# Side-chain substitutions in a nanobody designed against YlaN

The target was the UPF0358 protein YlaN.

Target sequence: MASEMIVDHRQKAFELLKVDAEKILKLIRVQMDNLTMPQCPLYEEVLDTQMFGLSREIDFAVRLGLVDEKDGKDLLYTLERELSALHDAFTAK

Starting nanobody, numbered sequentially along the chain: QVQLVESGGGLVQAGGSLRLSCAASGFAVIFDNMYWYRQAPGKEREWVAAISANSDDTEYADSVKGRFTISRDNAKNTVYLQMNSLKPEDTAVYYCYVYKGGEYWGQGTQVTVSA

Modelled complex:
Amino acid sequence: MASEMIVDHRQKAFELLKVDAEKILKLIRVQMDNLTMPQCPLYEEVLDTQMFGLSREIDFAVRLGLVDEKDGKDLLYTLERELSALHDAFTAK
Amino acid sequence: QVQLVESGGGLVQAGGSLRLSCAASGFAVIFDNMYWYRQAPGKEREWVAAISANSDDTEYADSVKGRFTISRDNAKNTVYLQMNSLKPEDTAVYYCYVYKGGEYWGQGTQVTVSA
């Protein structure tokens, strides 16, 4: 009974983290698709804020034992690679 | 809403190649393990290939190893199955699959390999 409840929450928690990661990925991809347009001056702040928020959600879920540390790191690494690609694209302008 | 739509199937001669596509919507394919399965007439559905969430790590059934390649295009939110050196025993309906709190299957795409 208790083990089944914990497994349900673990799956739910990780799916919620993935949803939040997907929102950030969408923001990154919108910026990547619009490199040649005037950039919103707050885009870096928005992305930095979203990344920080996700990192705190992940830390909380890991500390509760709902999400494995590796799974949380994988989500962040994926987004950091996408964000790095965006920054590289802007630098090459 | 999670949706998976396969395409790219068809009729090909043995030794030929086909590339299947699985267009996904309702989630980003990079964050979930993605799978190809197939079902030949009169047989049970069997696993063919997998690509891991958050990486490019792949795994294959022994029967297709070295001939099939699974890949992911994150910008198009699409998973591919490149099938080379096709054999008549590869004839099947091919399905894209993801588990996200439940099972999600595409409708399948028919691959027919003639001798």
């Amino acid at each position: 009974m208790a083990s089944e409840m914990i497994v349900d929450h673990r799956q739910k928690a990780f799916e919620l983290l993935k949803v939040d990661a997907e929102k950030i990925l969408k923001l990154i991809r919108v910026q990547m698709d619009n490199l040649t347009m005037p950039q919103c001056p707050l885009y870096e702040e928005v992305l930095d804020t979203q990344m920080f928020g996700l990192s705190r959600e992940i830390d909380f879920a890991v500390r509760l034992g709902l999400v494995d540390e590796k799974d949380g790191k994988d989500l962040l690494y994926t987004l950091e690679r996408e964000l790095s690609a965006l920054h590289d694209a802007f630098t090459a302008k | 809403q999670v949706q998976l739509v396969e395409s790219g199937g068809g009729l090909v001669q043995a030794g030929g190649s086909l590339r299947l596509s699985c267009a996904a919507s309702g989630f980003a394919v990079i964050f979930d393990n993605m799978y190809w399965y197939r079902q030949a007439p009169g047989k049970e559905r069997e696993w063919v290939a997998a690509i891991s969430a958050n990486s490019d790590d792949t795994e294959y059934a022994d029967s297709v190893k070295g001939r099939f390649t699974i890949s992911r295009d994150n910008a198009k939110n699409t998973v591919y199955l490149q099938m080379n050196s096709l054999k008549p025993e590869d004839t099947a309906v091919y399905y894209c699959y993801v588990y996200k709190g439940g099972e999600y299957w595409g409708q399948g795409t028919q691959v027919t390999v003639s001798a």

All structures and changes in binding were predicted by computation, and none was confirmed by measurement.

## 1. Phe31 to Tyr

According to the model, Phe31 to Tyr in the binder's CDR1 likely weakened binding greatly. Phe31 had nestled among the target's helical residues Lys18, Ala21, Glu22, Leu25, Leu75, Thr78 and Leu79, whereas the variant could not be placed reliably. Tyrosine adds only a hydroxyl, which may have lacked room or a hydrogen-bond partner in this largely nonpolar pocket. The starting design remained the parent.

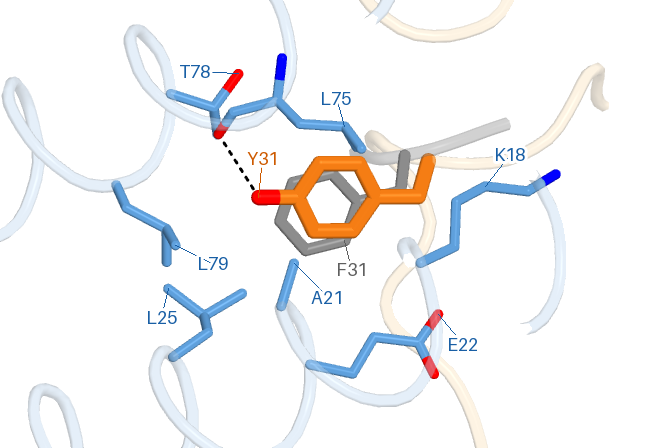
Phe31 to Tyr among target residues including Ala21, Leu25, Leu75 and Leu79, with the old side chain gray, the new one orange and the target's residues blue. Throughout, dashed lines are the polar contacts of just the one model drawn; only those that persist from model to model count as bonds in the text.

## 2. Phe27 to Ser and Tyr99 to Phe

Following Phe27 to Ser in CDR1 and Tyr99 to Phe in CDR3, the binder was predicted to bind far less tightly. Phe27 had only grazed the target's Glu22, and Tyr99 its Gln11, so these contacts hardly explained why no dependable complex emerged. Phe27 may have supported the shape of CDR1, but neither substitution was tested alone. Both were dropped.

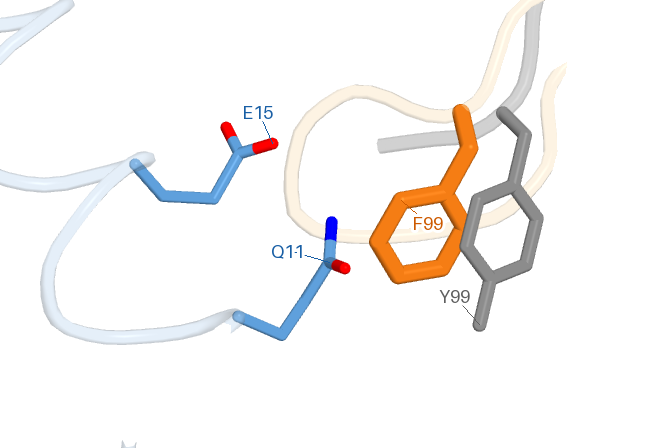
Tyr99 to Phe beside the target's Gln11 and Glu15.

## 3. Tyr99 to Val

Introduced into the parent, Tyr99 to Val produced essentially no change in predicted binding. Valine gave up the faint touch on the target's Gln11 and made no lasting contact of its own. The ring and hydroxyl therefore seemed dispensable, which pointed toward Ser27 as the likelier problem in variant 2. The parent kept Tyr99.

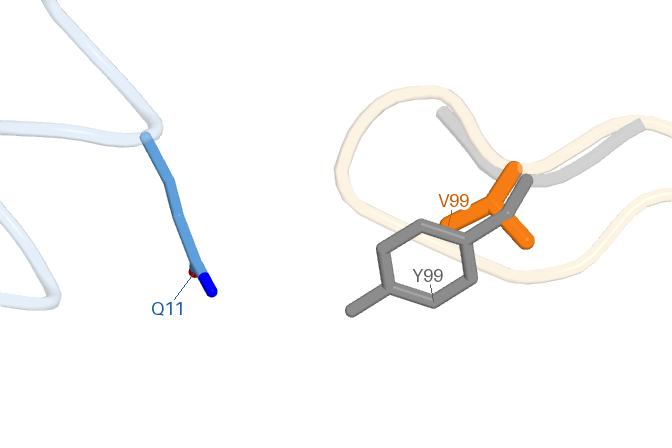
Tyr99 to Val near the target's Gln11.

## 4. Asp32 to Asn and Gly101 to Ser

In the calculations, Asp32 to Asn in CDR1 with Gly101 to Ser in CDR3 appeared to boost binding. Asp32 had formed a salt bridge with the target's Lys18, but also lay near the negative charges of Glu15 and Glu22. Neutral Asn32 hydrogen-bonded to Lys18, plausibly keeping a useful partner while escaping the repulsion. Ser101 brushed the target's Gln11 and Glu15, where glycine had brushed only Gln11. The credit could not be divided, and this variant became the parent.

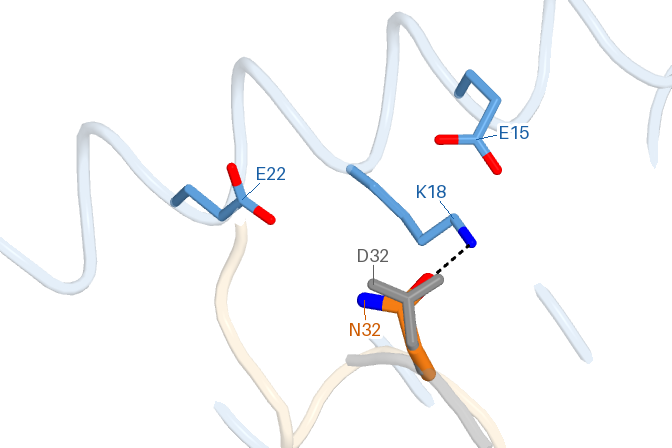
Asp32 to Asn with the target's Glu15, Lys18 and Glu22.

## 5. Lys100 to His

For predicted binding, Lys100 to His in CDR3 was highly detrimental. Lys100 had rested against the target's Glu15 and formed a salt bridge with it, despite the nearby positive charge of Lys18. With histidine, the model found no convincing arrangement of the two proteins. Being shorter and mostly uncharged at neutral pH, histidine probably could not replace that ion pair. Lys100 stayed.

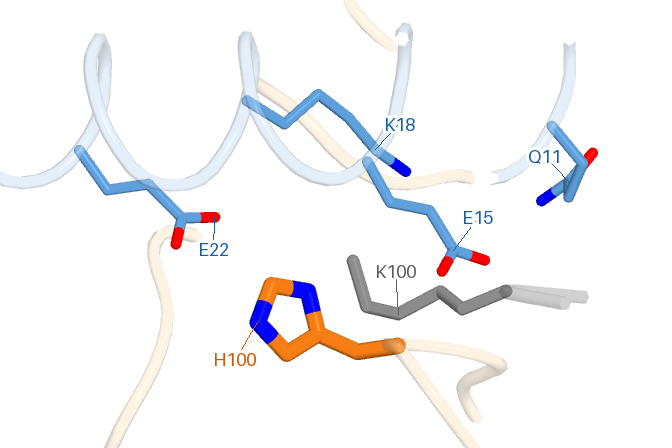
Lys100 to His near the target's Gln11, Glu15, Lys18 and Glu22.

## 6. Lys100 to Leu

The model indicated that Lys100 to Leu likely diminished binding, though less severely than histidine had. Leu100 made only glancing contact with the target's Glu15 and Lys18. Removing the charge ended both the repulsion from Lys18 and the salt bridge to Glu15, and the net loss suggested that the bridge mattered more. The parent was unchanged.

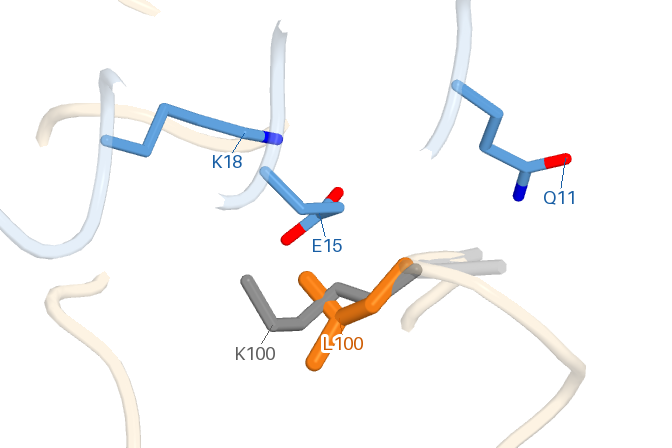
Lys100 to Leu beside the target's Gln11, Glu15 and Lys18.

## 7. Asn32 to Asp and Asn54 to Asp

After Asn32 to Asp in CDR1 and Asn54 to Asp in CDR2, the binder was expected to bind much more weakly. Asn32 had hydrogen-bonded to the target's Lys18. Asn54 had lain against Asp74, with a hydrogen bond to Thr78 and a backbone hydrogen bond to Arg81. The variant had no trustworthy binding position. Since the starting design had accommodated Asp32, a new negative charge beside the target's Asp74 was the stronger suspect, although both could have contributed. Neither was kept.

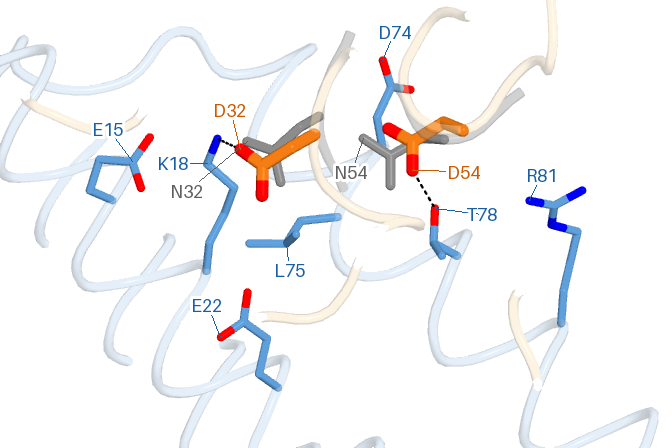
Asn54 to Asp and Asn32 to Asp, with target residues including Glu15, Lys18, Glu22, Asp74 and Thr78.

## 8. Phe31 to Tyr and Ser101 to Thr

Made in the parent, Phe31 to Tyr and Ser101 to Thr produced a large loss in computed binding. Phe31 had occupied its pocket and Ser101 had skimmed the target's Gln11 and Glu15, but the new complex was too uncertain to read. Tyr31 alone had done similar damage in variant 1, so little could be learned about threonine. Both were discarded.

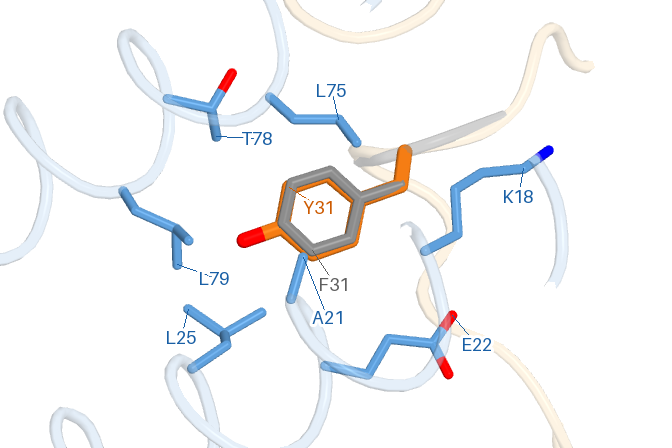
Phe31 to Tyr, with the variant laid onto the parent's pose, among target residues including Ala21, Leu75 and Leu79.

## 9. Phe27 to Met and Ile30 to Met

Judging by the predictions, Phe27 to Met and Ile30 to Met, both in CDR1, appeared to compromise binding severely. Ile30 had leaned on the target's Thr78, while Phe27 had scarcely reached Glu22. No reliable complex was obtained. Methionine is hydrophobic but more flexible than either original residue, and it may have braced the loop around Phe31 less well. The parent was retained.

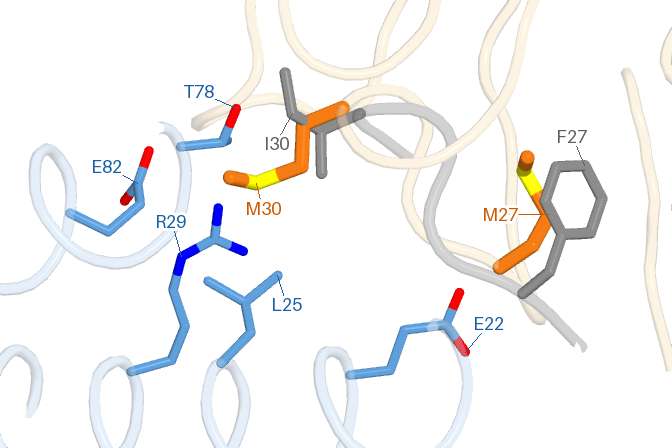
Ile30 to Met and Phe27 to Met, with target residues including Glu22, Leu25 and Thr78.

## 10. Ser101 to Leu

For modelled binding, Ser101 to Leu was beneficial. Where serine had merely skimmed the target's Gln11 and Glu15, leucine packed against both and also against Lys12. These helical residues have polar tips but hydrocarbon stems, which a medium-sized nonpolar side chain can cover. That added packing probably explained the gain, and Leu101 was carried forward in the new parent.

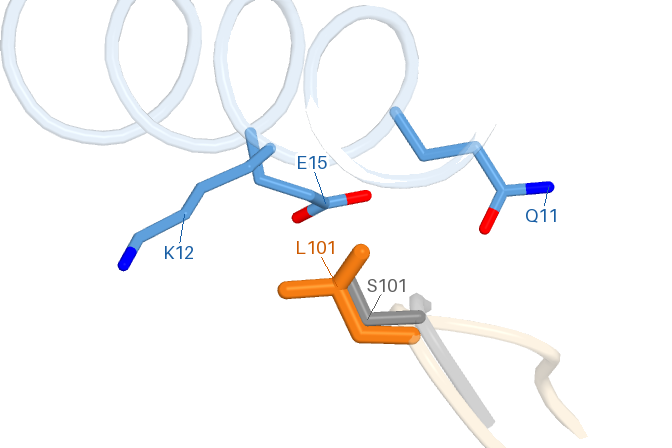
Ser101 to Leu beside the target's Gln11, Lys12 and Glu15.

## 11. Asn32 to Lys and Leu101 to Arg

By the model's account, Asn32 to Lys with Leu101 to Arg likely reduced binding sharply. The substitutions replaced the hydrogen-bond partner of the target's Lys18 and the leucine covering Gln11, Lys12 and Glu15, and left the binder's placement unresolved. Although glutamates lay nearby, the new positive charges may have been repelled by Lys18 and Lys12. Neither substitution was retained.

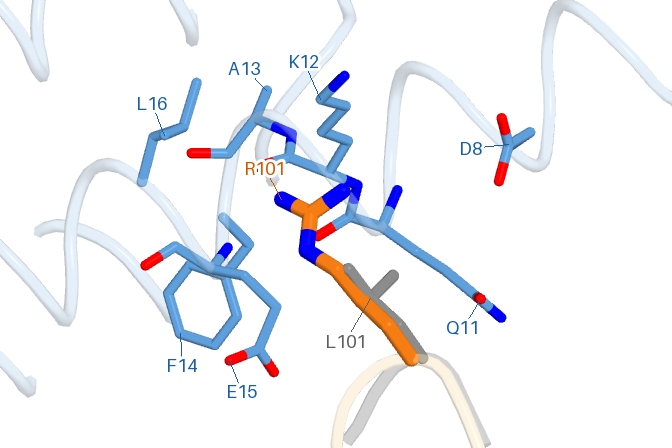
Leu101 to Arg, with the variant laid onto the parent's pose, near target residues including Gln11, Lys12 and Glu15.

## 12. Phe27 to Leu and Asn54 to Tyr

With Phe27 to Leu and Asn54 to Tyr, the binder was predicted to hold the target far less tightly. No credible complex formed in the model. Bulky tyrosine may have fitted poorly where Asn54 had met the target's Asp74, Thr78 and Arg81. Alternatively, losing Phe27 may have unsettled CDR1, despite its slight contact with Glu22. The parent stood.

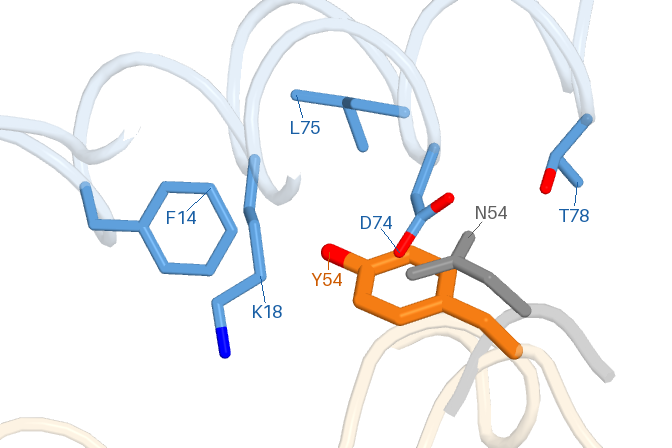
Asn54 to Tyr with target residues including Asp74, Leu75 and Thr78.

## 13. Leu101 to Ile

Placed in the parent, Leu101 to Ile left predicted binding about the same. Isoleucine still lay against the target's Lys12 and Glu15, although it no longer packed against Gln11. The position thus seemed to accept either branching pattern in an aliphatic side chain of this size. Leu101 was kept.

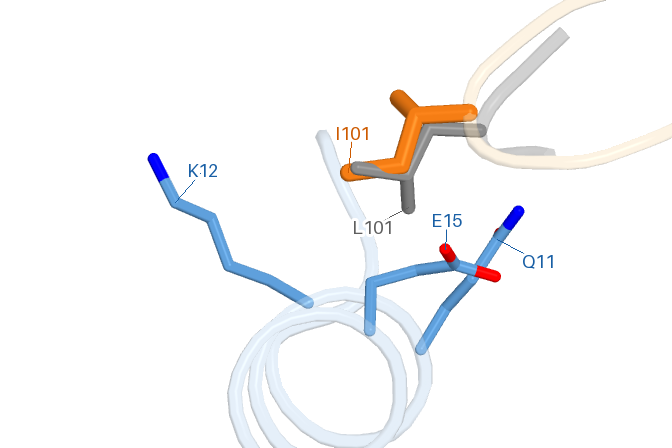
Leu101 to Ile beside the target's Gln11, Lys12 and Glu15.

## 14. Ile30 to Met and Leu101 to Phe

In the modelling, Ile30 to Met with Leu101 to Phe appeared to impair binding heavily. Ile30 had touched the target's Thr78 and Leu101 had covered Gln11, Lys12 and Glu15, but the variant's position could not be established. The rigid ring may have been too large for that patch. However, Met30 had also been present in variant 9, so phenylalanine could not be singled out. Both were dropped.

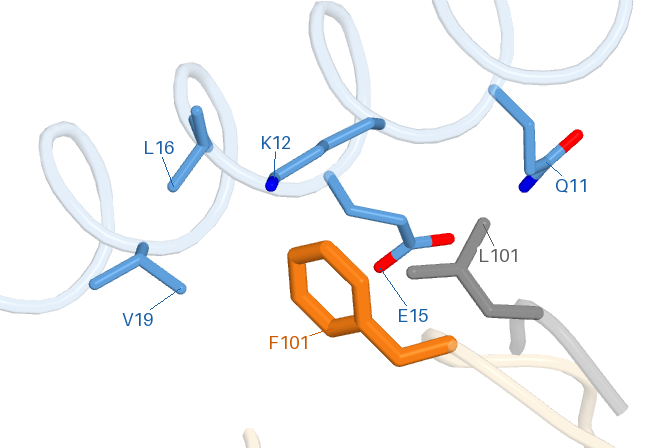
Leu101 to Phe near target residues including Gln11, Lys12 and Glu15.

## 15. Asn33 to Asp and Ser52 to Lys

For computed binding, Asn33 to Asp in CDR1 with Ser52 to Lys in CDR2 was favorable. Neither position made a persistent contact with the target before or after, so the contacts did not explain the gain. The opposite charges might have steadied the neighboring loops, but that was conjecture. This variant became the parent.

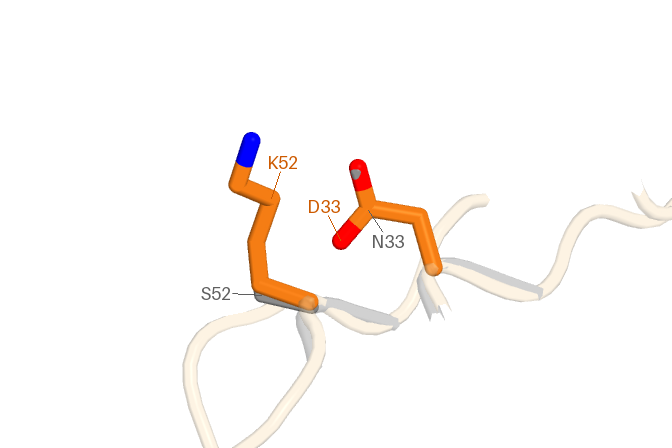
Asn33 to Asp and Ser52 to Lys, with no target residue close enough to be drawn.

## 16. Phe31 to Tyr

From what the model showed, Phe31 to Tyr likely caused a steep drop in binding in this parent too. The phenyl ring had sat between the target's Ala21 and Leu25 on one side and Leu75 and Leu79 on the other, and adding the hydroxyl again left no dependable complex. Gains elsewhere apparently could not offset a poor fit here. Phe31 stayed.

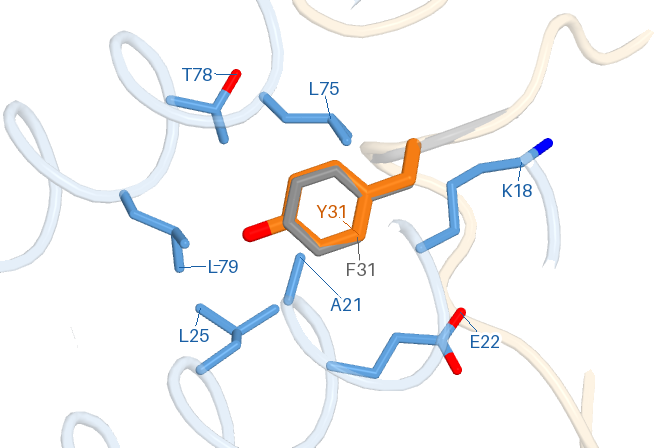
Phe31 to Tyr, with the variant laid onto the parent's pose, among target residues including Ala21, Leu25, Leu75 and Leu79.

## 17. Phe31 to Leu and Tyr99 to Asp

Following Phe31 to Leu and Tyr99 to Asp, the binder was expected to bind far more weakly. Leu31 kept contact with the target's Ala21, Glu22, Leu25, Leu75 and Thr78 but lost Lys18 and Leu79, suggesting an underfilled pocket. Asp99 lost the light touch on Gln11, and the binder's Lys100 stopped packing against Glu15. Since valine had been tolerated at position 99, any harm there may have come from the new charge. Neither substitution was kept.

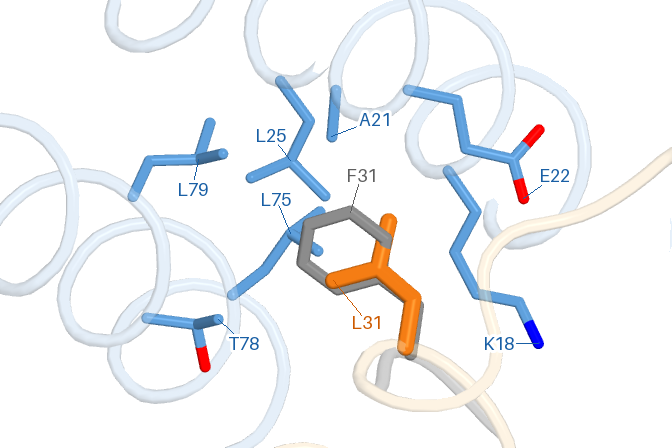
Phe31 to Leu among target residues including Lys18, Ala21, Leu25 and Leu79.

## 18. Phe31 to Leu and Asn32 to Asp

Introduced together, Phe31 to Leu and Asn32 to Asp produced a loss in predicted binding, milder than the previous one. Leu31 contacted the target's Lys18, Ala21, Glu22 and Leu25, but no longer Leu75, Thr78 or Leu79. Asp32 packed against Lys18 and restored the salt bridge, along with the unfavorable proximity to Glu15 and Glu22. Both lost packing and repulsion could have contributed, and the parent was retained.

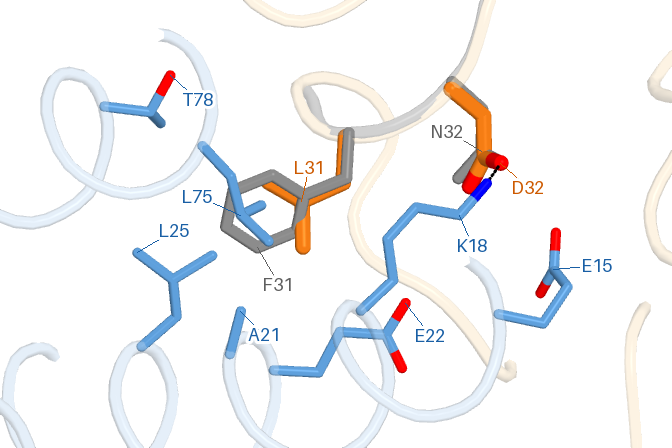
Phe31 to Leu and Asn32 to Asp, with target residues including Glu15, Lys18, Glu22 and Leu25.

## 19. Phe31 to Ala

According to the calculations, Phe31 to Ala appeared to undermine binding severely. The model could no longer seat the binder with any certainty. A methyl group presumably left empty most of the space that the ring had filled between the target's Ala21, Leu25, Leu75 and Leu79. Phe31 was kept.

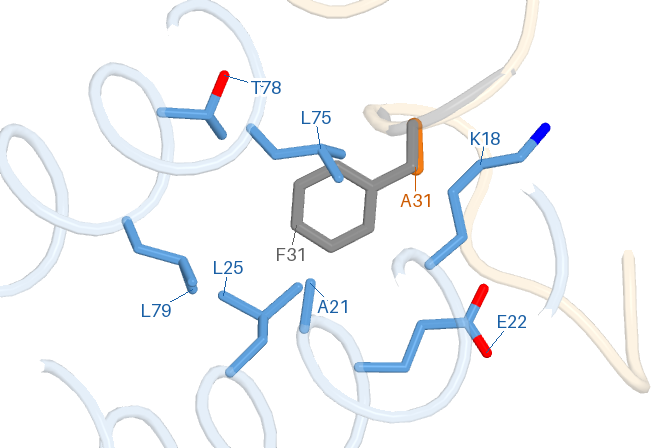
Phe31 to Ala, with the variant laid onto the parent's pose, among target residues including Ala21, Leu25, Leu75 and Leu79.

## The final design and what the target favored

Variant 15 was the best overall, with a confidently modelled interface and far better predicted binding than the start. It carried Asp32 to Asn, Asn33 to Asp, Ser52 to Lys and, by way of serine, Gly101 to Leu.

Final sequence: QVQLVESGGGLVQAGGSLRLSCAASGFAVIFNDMYWYRQAPGKEREWVAAIKANSDDTEYADSVKGRFTISRDNAKNTVYLQMNSLKPEDTAVYYCYVYKLGEYWGQGTQVTVSA

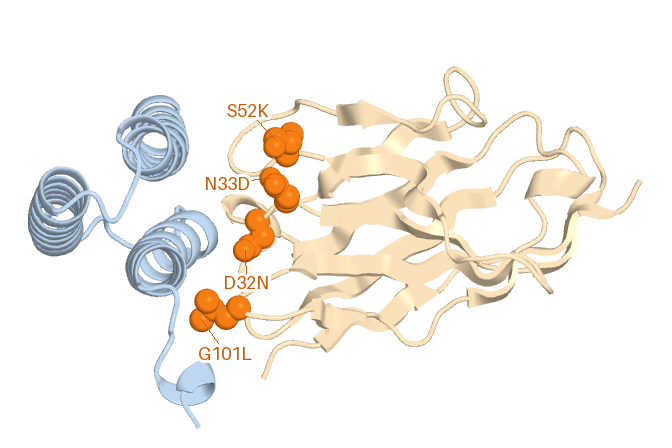
The whole final complex, with the target pale blue, the binder pale orange and the side chains that differ from the start as orange spheres.

The predictions favored phenylalanine at binder position 31, filling the pocket formed by the target's Lys18, Ala21, Glu22, Leu25, Leu75, Thr78 and Leu79. In CDR3, they favored Lys100 for its salt bridge to Glu15, and leucine or isoleucine at 101 to cover Lys12 and Glu15. Position 99 accepted valine as well as tyrosine.

On evidence from paired substitutions only, they favored neutral hydrogen-bonding side chains at binder positions 32 and 54, with asparagines facing the target's Lys18 and Thr78. The same caution applied to keeping Phe27 and Ile30, and to the unexplained benefit of Asp33 with Lys52. Backbone hydrogen bonds from the binder's Ala28 to Glu22, and from its framework Asn74 to Arg29, completed the interface but were never probed.

The predictions argued most clearly against a hydroxyl or a smaller side chain at binder position 31, and against losing the charge at 100. More tentatively, they disfavored charges at 32, 54 and 101, where an attractive partner on the target lay close to a residue that would repel them.